User: What surface does this nanobody cover on its target, the Zn-dependent peptidase ImmA (M78 family) from Propionibacteriales?

Target: MAVAHPWRALRSLPGVRVEWSKDDALLQGADAWWYPDQDVILMDARAKQVVKRCALAHELAHRERRDVPCSGRAERRQELAADRWAARWLIGIEPLAEVLRWTSCEVEAATELWVTLHLLRVRLQHLDPAERRYLSRRLSTVP

Starting nanobody: EVQLVESGGGLVQAGGSLRLSCVASGIPLDGGFLAWYRQPPGNERDWVATIIGSFKSYADSVKGRFTVSRDNAKNTLYLQMNSLEPEDTATYYCWDELLQIWGQGTLVTVSS

Here is the predicted structure of the unmutated complex.
């Protein structure tokens, strides 16, 4: 995968195809779906660009993880794992630390990082211990 | 020894306001990765608000009504709660993400 540009990464993946739809019945309330048998990502054509970017990253996470169709608790775990993967890919620790230094507003932070509020919150809720220590030190007002 | 001690809970009427405090000892709170959680009776702990440096984030259910803040001189984390509703009834806990420690909790009861 290239730098955190899902559309650029997509161009370098053999066989992956994106299909655009406005059909609510086909989308079933989701922004996107990855169909592993066809290696097709169905995308909501009406979504805002930031939503498309994040939804593509999420479906590419399922693909990278080789997730299989499932239901219930297993499905919820897969969805969280895909969100965590996408959030980590789209939001590096350095850009995160930098934006949090100058803004106190989560909407502004998400806008600057070019992600949805959802993925920003996922990133912040699933930092590893080293990242937590780094952010704490980086954002301290005490030298 | 590092400790977090919450205070400020109590009984309040719906529509009222309350300010919770979390005083830290043994570690400075400046620049910390801190949060408030709440546990409604018979339920699991829910995230309420986070403060990291000056950055603040809120659960949708409290956004616009609650404000998290920190007073470095007093080494105290605050949660200002306005427009309280009975659904806000819970034991409120402060949490230090870096140290992975909880305070003891302070009970807030909002009556109709």
């Amino acid at each position: 995968m290239a730098v955190a540009h899902p559309w650029r990464a997509l161009r370098s993946l053999p066989g992956v195809r994106v299909e655009w739809s406005k059909d609510d019945a086909l989308l079933q309330g989701a922004d996107a779906w990855w169909y592993p048998d066809q290696d097709v990502i169905l995308m909501d054509a009406r979504a805002k660009q930031v939503v498309k970017r994040c939804a593509l990253a999420h479906e590419l996470a399922h693909r990278e993880r080789r997730d299989v169709p499932c239901s219930g608790r297993a499905e919820r775990r897969q969805e969280l794992a895909a969100d965590r993967w996408a959030a980590r890919w789209l939001i590096g620790i350095e850009p995160l630390a930098e934006v949090l230094r100058w803004t106190s507003c989560e909407v502004e932070a998400a806008t600057e990082l070019w992600v949805t509020l959802h993925l920003l919150r996922v990133r912040l809720q699933h930092l590893d211990p080293a990242e937590r220590r780094y952010l704490s030190r980086r954002l301290s007002t005490v030298p | 020894e590092v400790q977090l001690v919450e205070s400020g809970g109590g009984l309040v009427q719906a529509g009222g306001s309350l300010r919770l405090s979390c005083v830290a000892s043994g570690i400075p709170l400046d620049g910390g990765f801190l949060a408030w959680y709440r546990q409604p009776p018979g339920n699991e702990r829910d995230w309420v608000a986070t403060i990291i440096g000056s950055f603040k984030s809120y659960a949708d259910s409290v956004k616009g009504r609650f404000t998290v803040s920190r007073d470095n001189a007093k080494n105290t984390l605050y949660l200002q709660m306005n427009s309280l509703e009975p659904e806000d009834t819970a034991t409120y806990y402060c949490w230090d993400e870096l140290l992975q420690i909880w305070g003891q909790g302070t009970l807030v009861t909002v009556s109709s």

Expert: It covers a largely helical patch near the C-terminal end of the target sequence. All structures and outcomes here are computed, and none comes from an assay. Numbering runs sequentially along each chain, not by an antibody scheme.

Initially, the binder's CDR1 lies against target Leu127, Ser136, Thr141 and Val142. CDR2 covers Leu100, Ser104, Glu106, Leu124 and Leu139, and CDR3 meets Arg132 and Arg133. Framework residues form salt bridges with Glu106 and Arg121.

User: Each trial mutates the binder and compares it with the parent sequence, the best design so far. What does Ile52Met in CDR2 do?

Expert: It is expected to make a weaker binder, so Ile52 stays. Isoleucine packs against target Leu139, while the methionine variant cannot be placed with confidence. A flexible, unbranched chain may fit this spot less well.

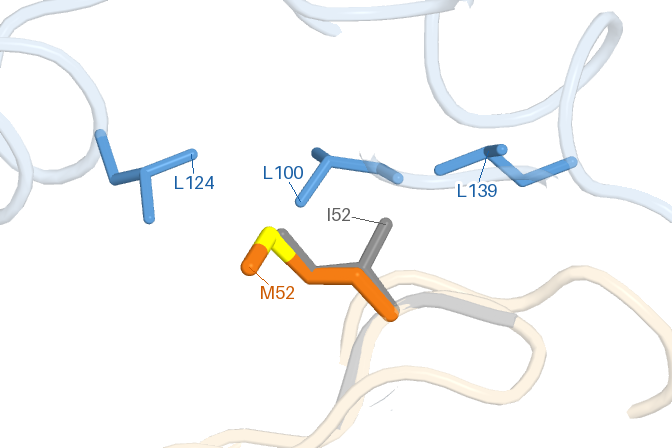
Ile52Met overlaid on the parent's pose near Leu100, Leu124 and Leu139, with the old side chain gray, the new one orange and target residues blue. These views use one predicted model apiece and draw its polar contacts as dashes; the description keeps to bonds found in a majority of the models.

User: And Gly31Asn+Ser57Thr, in CDR1 and CDR2?

Expert: This pair is expected to be a stronger binder and becomes the parent sequence. Asn31 keeps the backbone hydrogen bond to target Ser136 and adds packing against Ser140. Thr57, with its extra methyl group, packs against Glu106 while still hydrogen bonding to it. Binder Trp47 gains contact with Arg121 and Gln125, though Asp30 loses its hydrogen bonds to Thr141 and Val142. The added packing may outweigh that loss, but neither mutation can be credited alone.

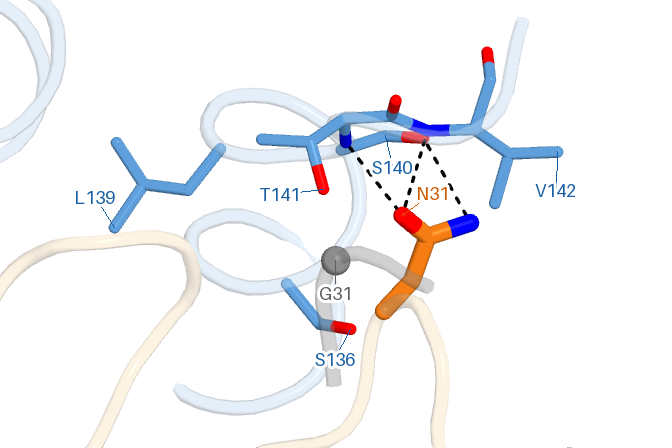
Gly31Asn with target Ser136, Leu139, Ser140, Thr141 and Val142.

User: How does Phe33Val+Gly53Ala fare?

Expert: A stronger binder is expected, and both mutations carry forward. Phe33 rests on target Leu127, whereas Val33 packs against Arg132, Leu135 and Ser136 and bonds to Ser136 through its backbone. Ala53 only grazes Leu100 and Leu139.

The pose also shifts. Binder Ile27 and Pro28 reach Val142, and Asp30 regains a hydrogen bond to Thr141. Meanwhile Trp47 leaves Arg121, Ile52 leaves Leu139, and Thr57 loses its bond to Glu106. The benefit may come from this reseating as a whole.

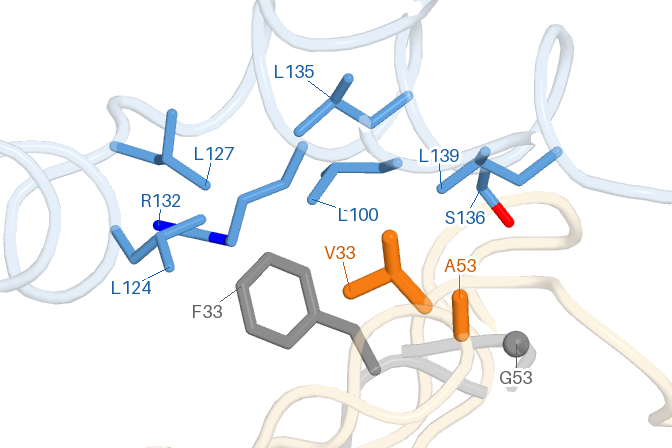
Phe33Val+Gly53Ala with target Leu100, Leu127, Arg132, Leu135, Ser136 and Leu139.

User: What about Ile27Leu+Thr57Asp?

Expert: The variant is expected to be a much weaker binder and is dropped. In the parent sequence, Ile27 touches target Val142, and Thr57 now lies against Leu124 and Gln125. No reliable pose emerges for the variant. Putting a charge against a leucine could be costly, although Leu27 may contribute too.

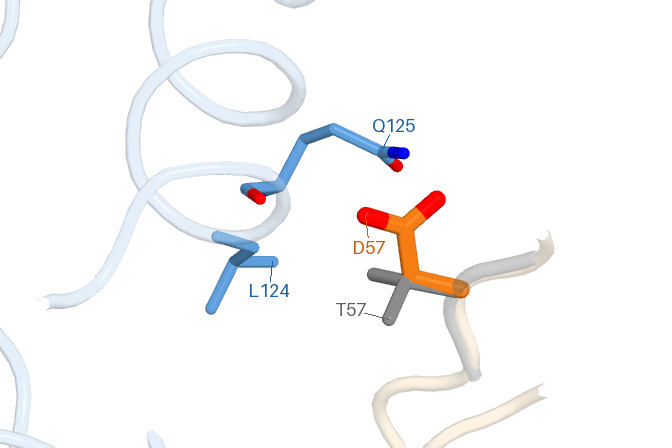
Thr57Asp overlaid on the parent's pose beside target Leu124 and Gln125.

User: Does Pro28Thr in CDR1 change anything?

Expert: Predicted binding is about the same, so the parent sequence stands. Pro28 packs against target Val142, while Thr28 merely brushes it and binder Ile27 loses that contact. This suggests that packing on Val142 matters little.

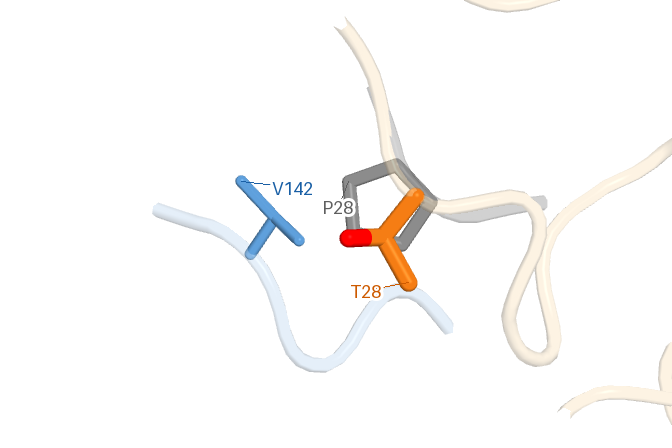
Pro28Thr beside target Val142.

User: What happens with Asp30Gly+Leu98Ile, in CDR1 and CDR3?

Expert: The result is expected to be a weaker binder and is not kept. Glycine gives up Asp30's hydrogen bonds and packing with target Thr141. Ile98 retains Leu98's contact with Ser136 but not with Arg137. Binder Ile27 and Pro28 also leave Val142, and Val33 leaves Leu135. With losses at both sites, neither mutation can be singled out.

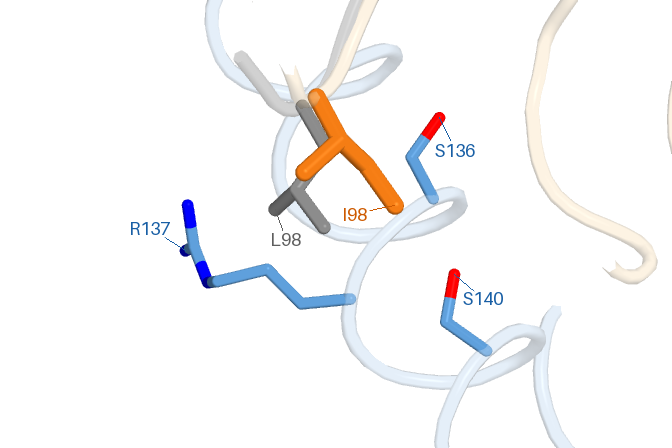
Leu98Ile with target Ser136, Arg137 and Ser140.

User: And Pro28Thr+Val33Tyr+Ser54Ala?

Expert: Together they are expected to give a stronger binder, the new parent sequence. Tyr33 spans target Leu127 and Arg132 and keeps the backbone bond to Ser136, though it gives up valine's packing on Leu135 and Ser136. Ala54 rests against Ser104 as serine does, and Thr28 makes no lasting contact. Binder Ile52 now nestles among Leu100, Leu135 and Leu139, while Ile27 leaves Val142, Tyr58 loses a backbone bond to Gln125, and Gln100 leaves Arg133.

Pro28Thr alone makes little difference, which points toward the other mutations. An aromatic ring suits both a leucine and an arginine's long side chain, and better burial of Ile52 plausibly helps.

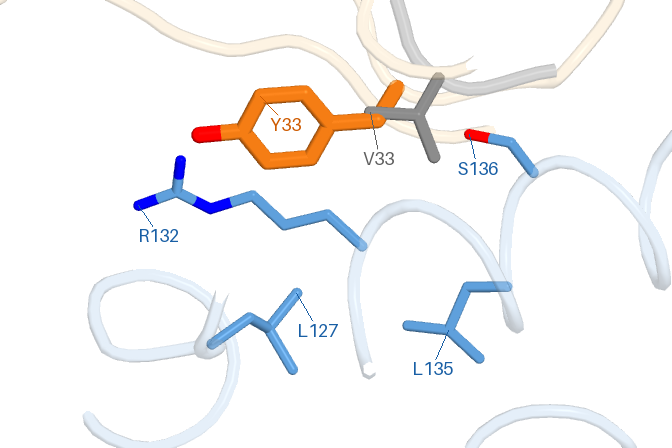
Val33Tyr with target Leu127, Arg132, Leu135 and Ser136.

User: What does Tyr33Trp+Phe55Lys give?

Expert: A much weaker binder is expected, leaving the parent sequence unchanged. No convincing pose is found. Besides replacing the ring against target Leu127 and Arg132, the pair removes Phe55 from a pocket formed by Leu100, Thr103, Ser104, Cys105, Glu106, Ala109 and Leu124. A charged, flexible lysine probably fills that pocket poorly, but this trial cannot separate the mutations.

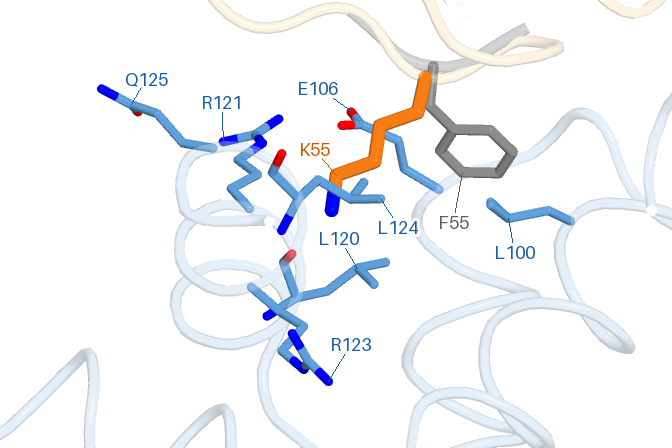
Phe55Lys overlaid on the parent's pose near target Leu100, Glu106, Arg121 and Leu124.

User: How about Leu99His in CDR3?

Expert: It is expected to make a stronger binder, and His99 joins the parent sequence. Neither side chain touches the target consistently, so the contacts do not explain the gain.

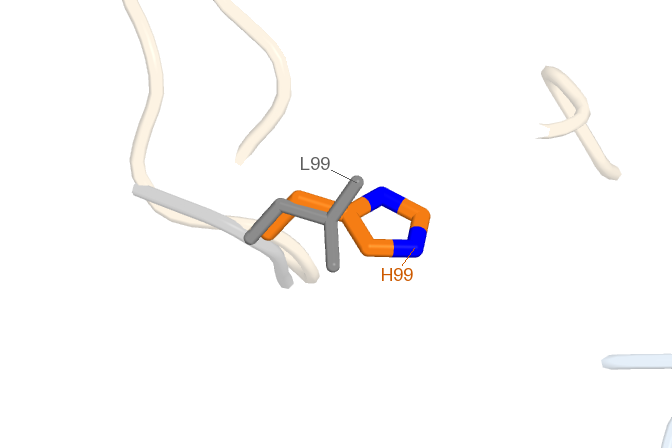
Leu99His, with no target residue close enough to be drawn.

User: What comes of Gly32Asn+Glu97Gln+Leu98Gln?

Expert: This combination is expected to be a far weaker binder and is discarded. It has no dependable pose. In the parent sequence, Glu97 forms salt bridges with target Arg132 and Arg133, Leu98 packs against Ser136 and Arg137, and Gly32 just skims Ser136. Neutral glutamine cannot make those salt bridges, which is one plausible cause. A polar residue at 98 or crowding at 32 could also matter.

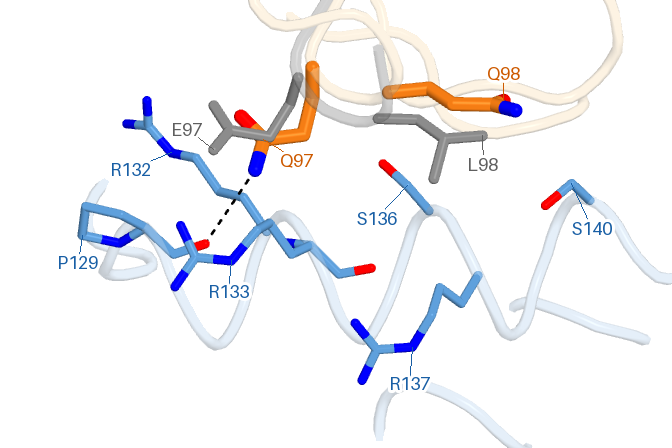
Glu97Gln+Leu98Gln with target Arg132, Arg133, Ser136 and Arg137.

User: And Asp30Gly+Tyr33Trp?

Expert: The pair is expected to bind about as well as the parent sequence, which stays. Gly30 loses the hydrogen bonds to target Ser140 and Thr141. Trp33 keeps the Arg132 packing and Ser136 backbone bond but loses Leu127. At Leu139, binder Ala53 takes over from Asn31.

Both mutations seem tolerable here. That shifts suspicion toward Lys55 and Ile98 in the earlier pairs, although those had different parent sequences.

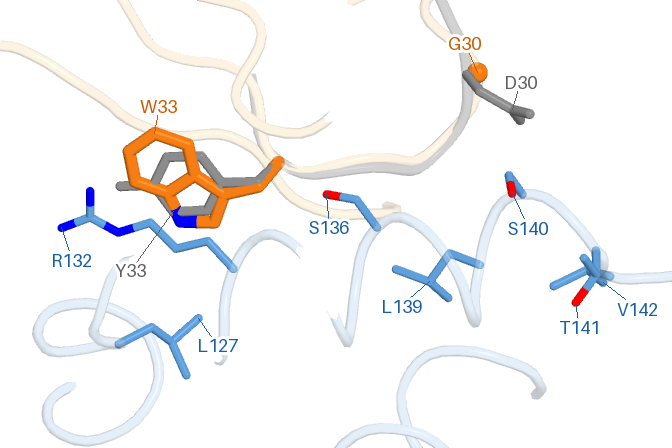
Asp30Gly+Tyr33Trp with target Leu127, Arg132, Ser136, Ser140 and Thr141.

User: What is the outcome of Asn31Leu+Tyr33Asn?

Expert: It is expected to be a much weaker binder, so neither mutation is kept. Asn31 lies against target Leu139 and Tyr33 covers Leu127 and Arg132, but the variant's position is too uncertain to compare contacts. A small polar amide may be a poor substitute for the ring, though Leu31 could share responsibility.

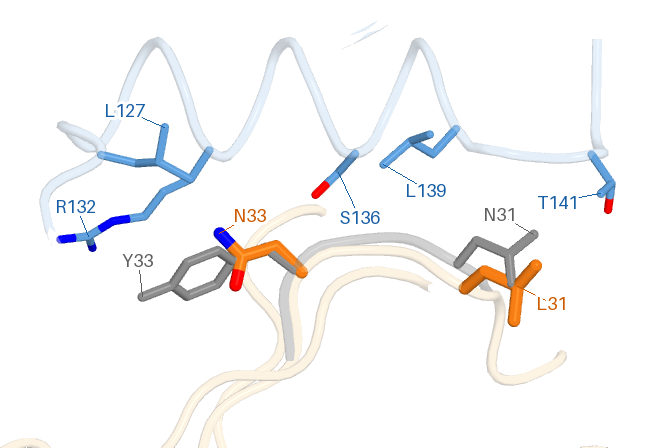
Asn31Leu+Tyr33Asn overlaid on the parent's pose near target Leu127, Arg132, Ser136 and Leu139.

User: And Asp30Phe+Tyr33Ile+Ile52Val?

Expert: Here a far weaker binder is expected, and the parent sequence is retained. No trustworthy pose is predicted. Phe30 cannot form aspartate's side-chain hydrogen bonds to target Ser140 and Thr141, Ile33 lacks the ring that lies against Arg132, and Val52 offers less surface to the leucine cluster. Since valine at 33 appears in an earlier improvement, losing the ring may not be the whole explanation.

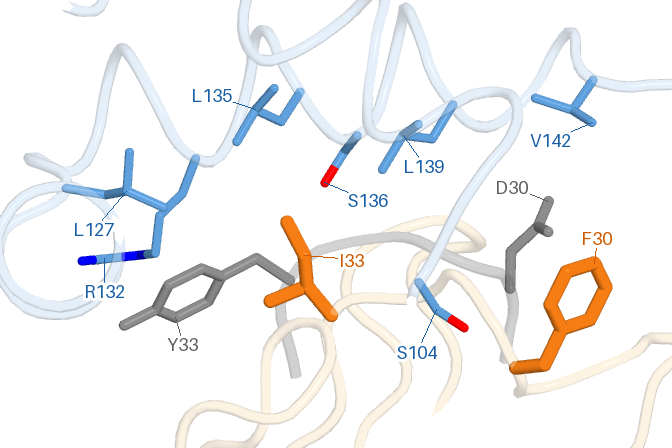
Asp30Phe+Tyr33Ile with target Leu127, Arg132, Leu135, Ser136, Leu139 and Val142.

User: How does Asp30His+Ala54Asp compare?

Expert: Little change in binding is expected, and the pair is not adopted. His30 still touches target Ser140 but loses the hydrogen bonds there and at Thr141. Asp54 packs against Ser104 as alanine does. Binder Ile52 loses contact with Leu135 and Leu139, so not all of its packing seems essential. Asp30's bonds again look dispensable.

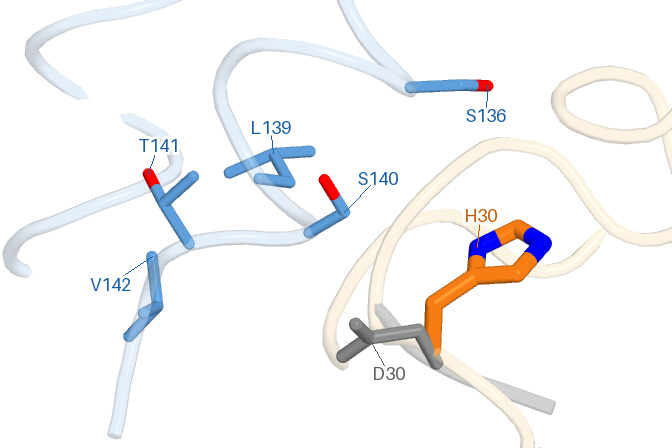
Asp30His with target Ser136, Leu139, Ser140, Thr141 and Val142.

User: What about Ala54Ser+Thr57Ser?

Expert: Predicted binding is roughly level with the parent sequence, which remains in place. Both positions return to their starting residues. Ser54 still meets target Ser104, while Ser57 keeps Gln125 but loses Leu124. Neither Ala54 nor Thr57 appears crucial in this setting.

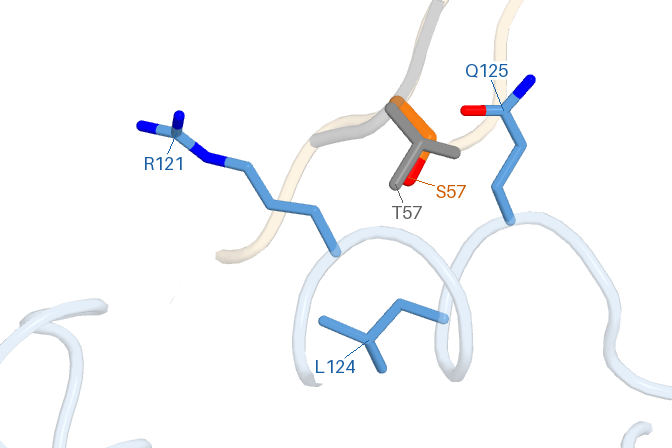
Thr57Ser with target Arg121, Leu124 and Gln125.

User: And Ile52Tyr+Phe55Tyr+Thr57Leu?

Expert: These are expected to make a much weaker binder and are set aside. Tyr52 hydrogen bonds to the backbone of target Leu124 and packs against Leu124, Leu127, Leu135 and Leu139, but loses Leu100. Tyr55 bonds to the Thr103 backbone while losing Cys105, Ala109 and Leu124. Leu57 keeps threonine's partners. Elsewhere, binder Tyr33 leaves Leu127 and Gln100 reaches Arg133.

The larger side chains may crowd one another and spoil the nonpolar fit, at a cost the new hydrogen bonds do not repay.

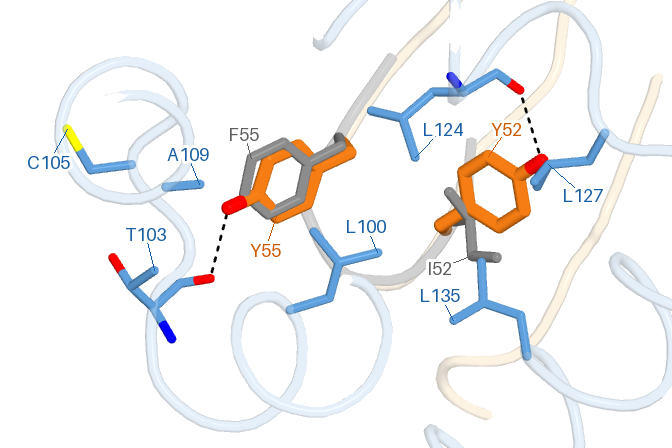
Ile52Tyr+Phe55Tyr with target Leu100, Thr103, Ala109, Leu124, Leu127 and Leu135.

User: What does Tyr33Gly+Tyr58His do?

Expert: The variant is expected to be a weaker binder and is not carried forward. Gly33 keeps the backbone bond to target Ser136 but loses the packing on Leu127 and Arg132. His58 forms a backbone bond to Gln125, which Tyr58 only grazes. Binder Gln100 gains contact with Arg133, but Glu97 loses its salt bridge and packing there, and Phe55 leaves Ala109. The missing ring and salt bridge plausibly outweigh the gains.

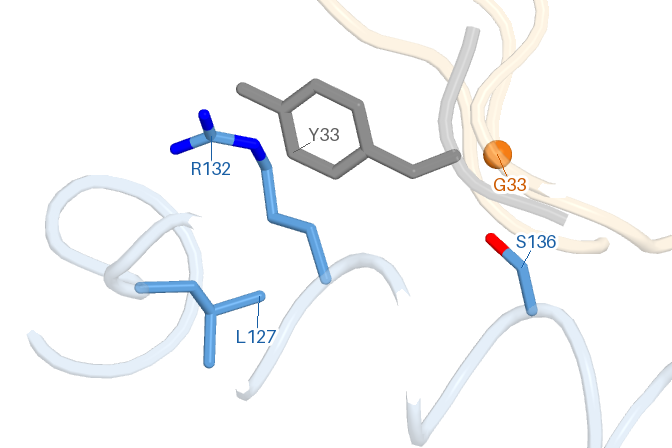
Tyr33Gly with target Leu127, Arg132 and Ser136.

User: And Ile52Glu?

Expert: A much weaker binder is expected, so Ile52 remains. Isoleucine sits among target Leu100, Leu135 and Leu139, whereas the glutamate variant has no reliable pose. These leucines offer a carboxylate nothing to pair with, so burying it is probably costly.

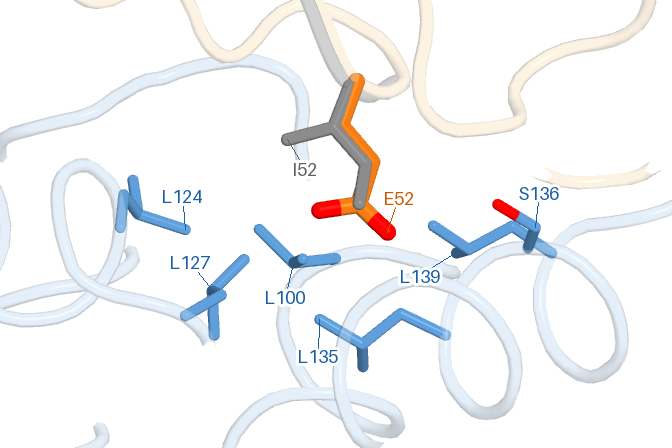
Ile52Glu overlaid on the parent's pose near target Leu100, Leu124, Leu135 and Leu139.

User: Which design is best overall?

Expert: The one carrying Pro28Thr+Gly31Asn+Phe33Tyr+Gly53Ala+Ser54Ala+Ser57Thr+Leu99His. It is expected to be a much stronger binder than the starting nanobody, with moderate confidence in its predicted interface.

Final nanobody: EVQLVESGGGLVQAGGSLRLSCVASGITLDNGYLAWYRQPPGNERDWVATIIAAFKTYADSVKGRFTVSRDNAKNTLYLQMNSLEPEDTATYYCWDELHQIWGQGTLVTVSS

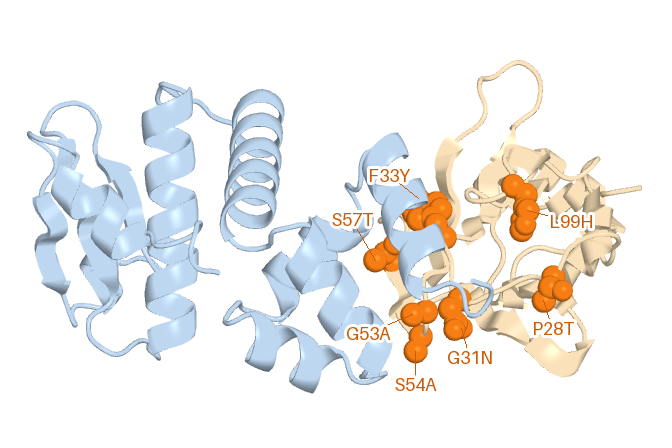
The final complex, with the target pale blue, the binder pale orange and side chains that differ from the start as orange spheres.

User: So what does this target want from a binder?

Expert: The predictions favor a nonpolar core, with binder Ile52 against target Leu100, Leu135 and Leu139, and Phe55 in the pocket lined by Leu100, Ala109 and Leu124. Alongside it, they favor a side chain at 33 that packs on Arg132, with tyrosine also reaching Leu127. In CDR3, they favor acidic Glu97 paired with Arg132 and Arg133, and Leu98 against Ser136 and Arg137. The evidence for 33, 55, 97 and 98 comes from combined mutations, so it is less direct. His99 is preferred over leucine for reasons the contacts do not show.

Positions 28, 30 and 54 look more forgiving, and serine or threonine serves at 57. The predictions argue most clearly against glutamate or methionine at 52. More tentatively, they argue against charge at 55 or 57, enlarging 52, 55 and 57 together, glycine or asparagine at 33, and neutralizing Glu97.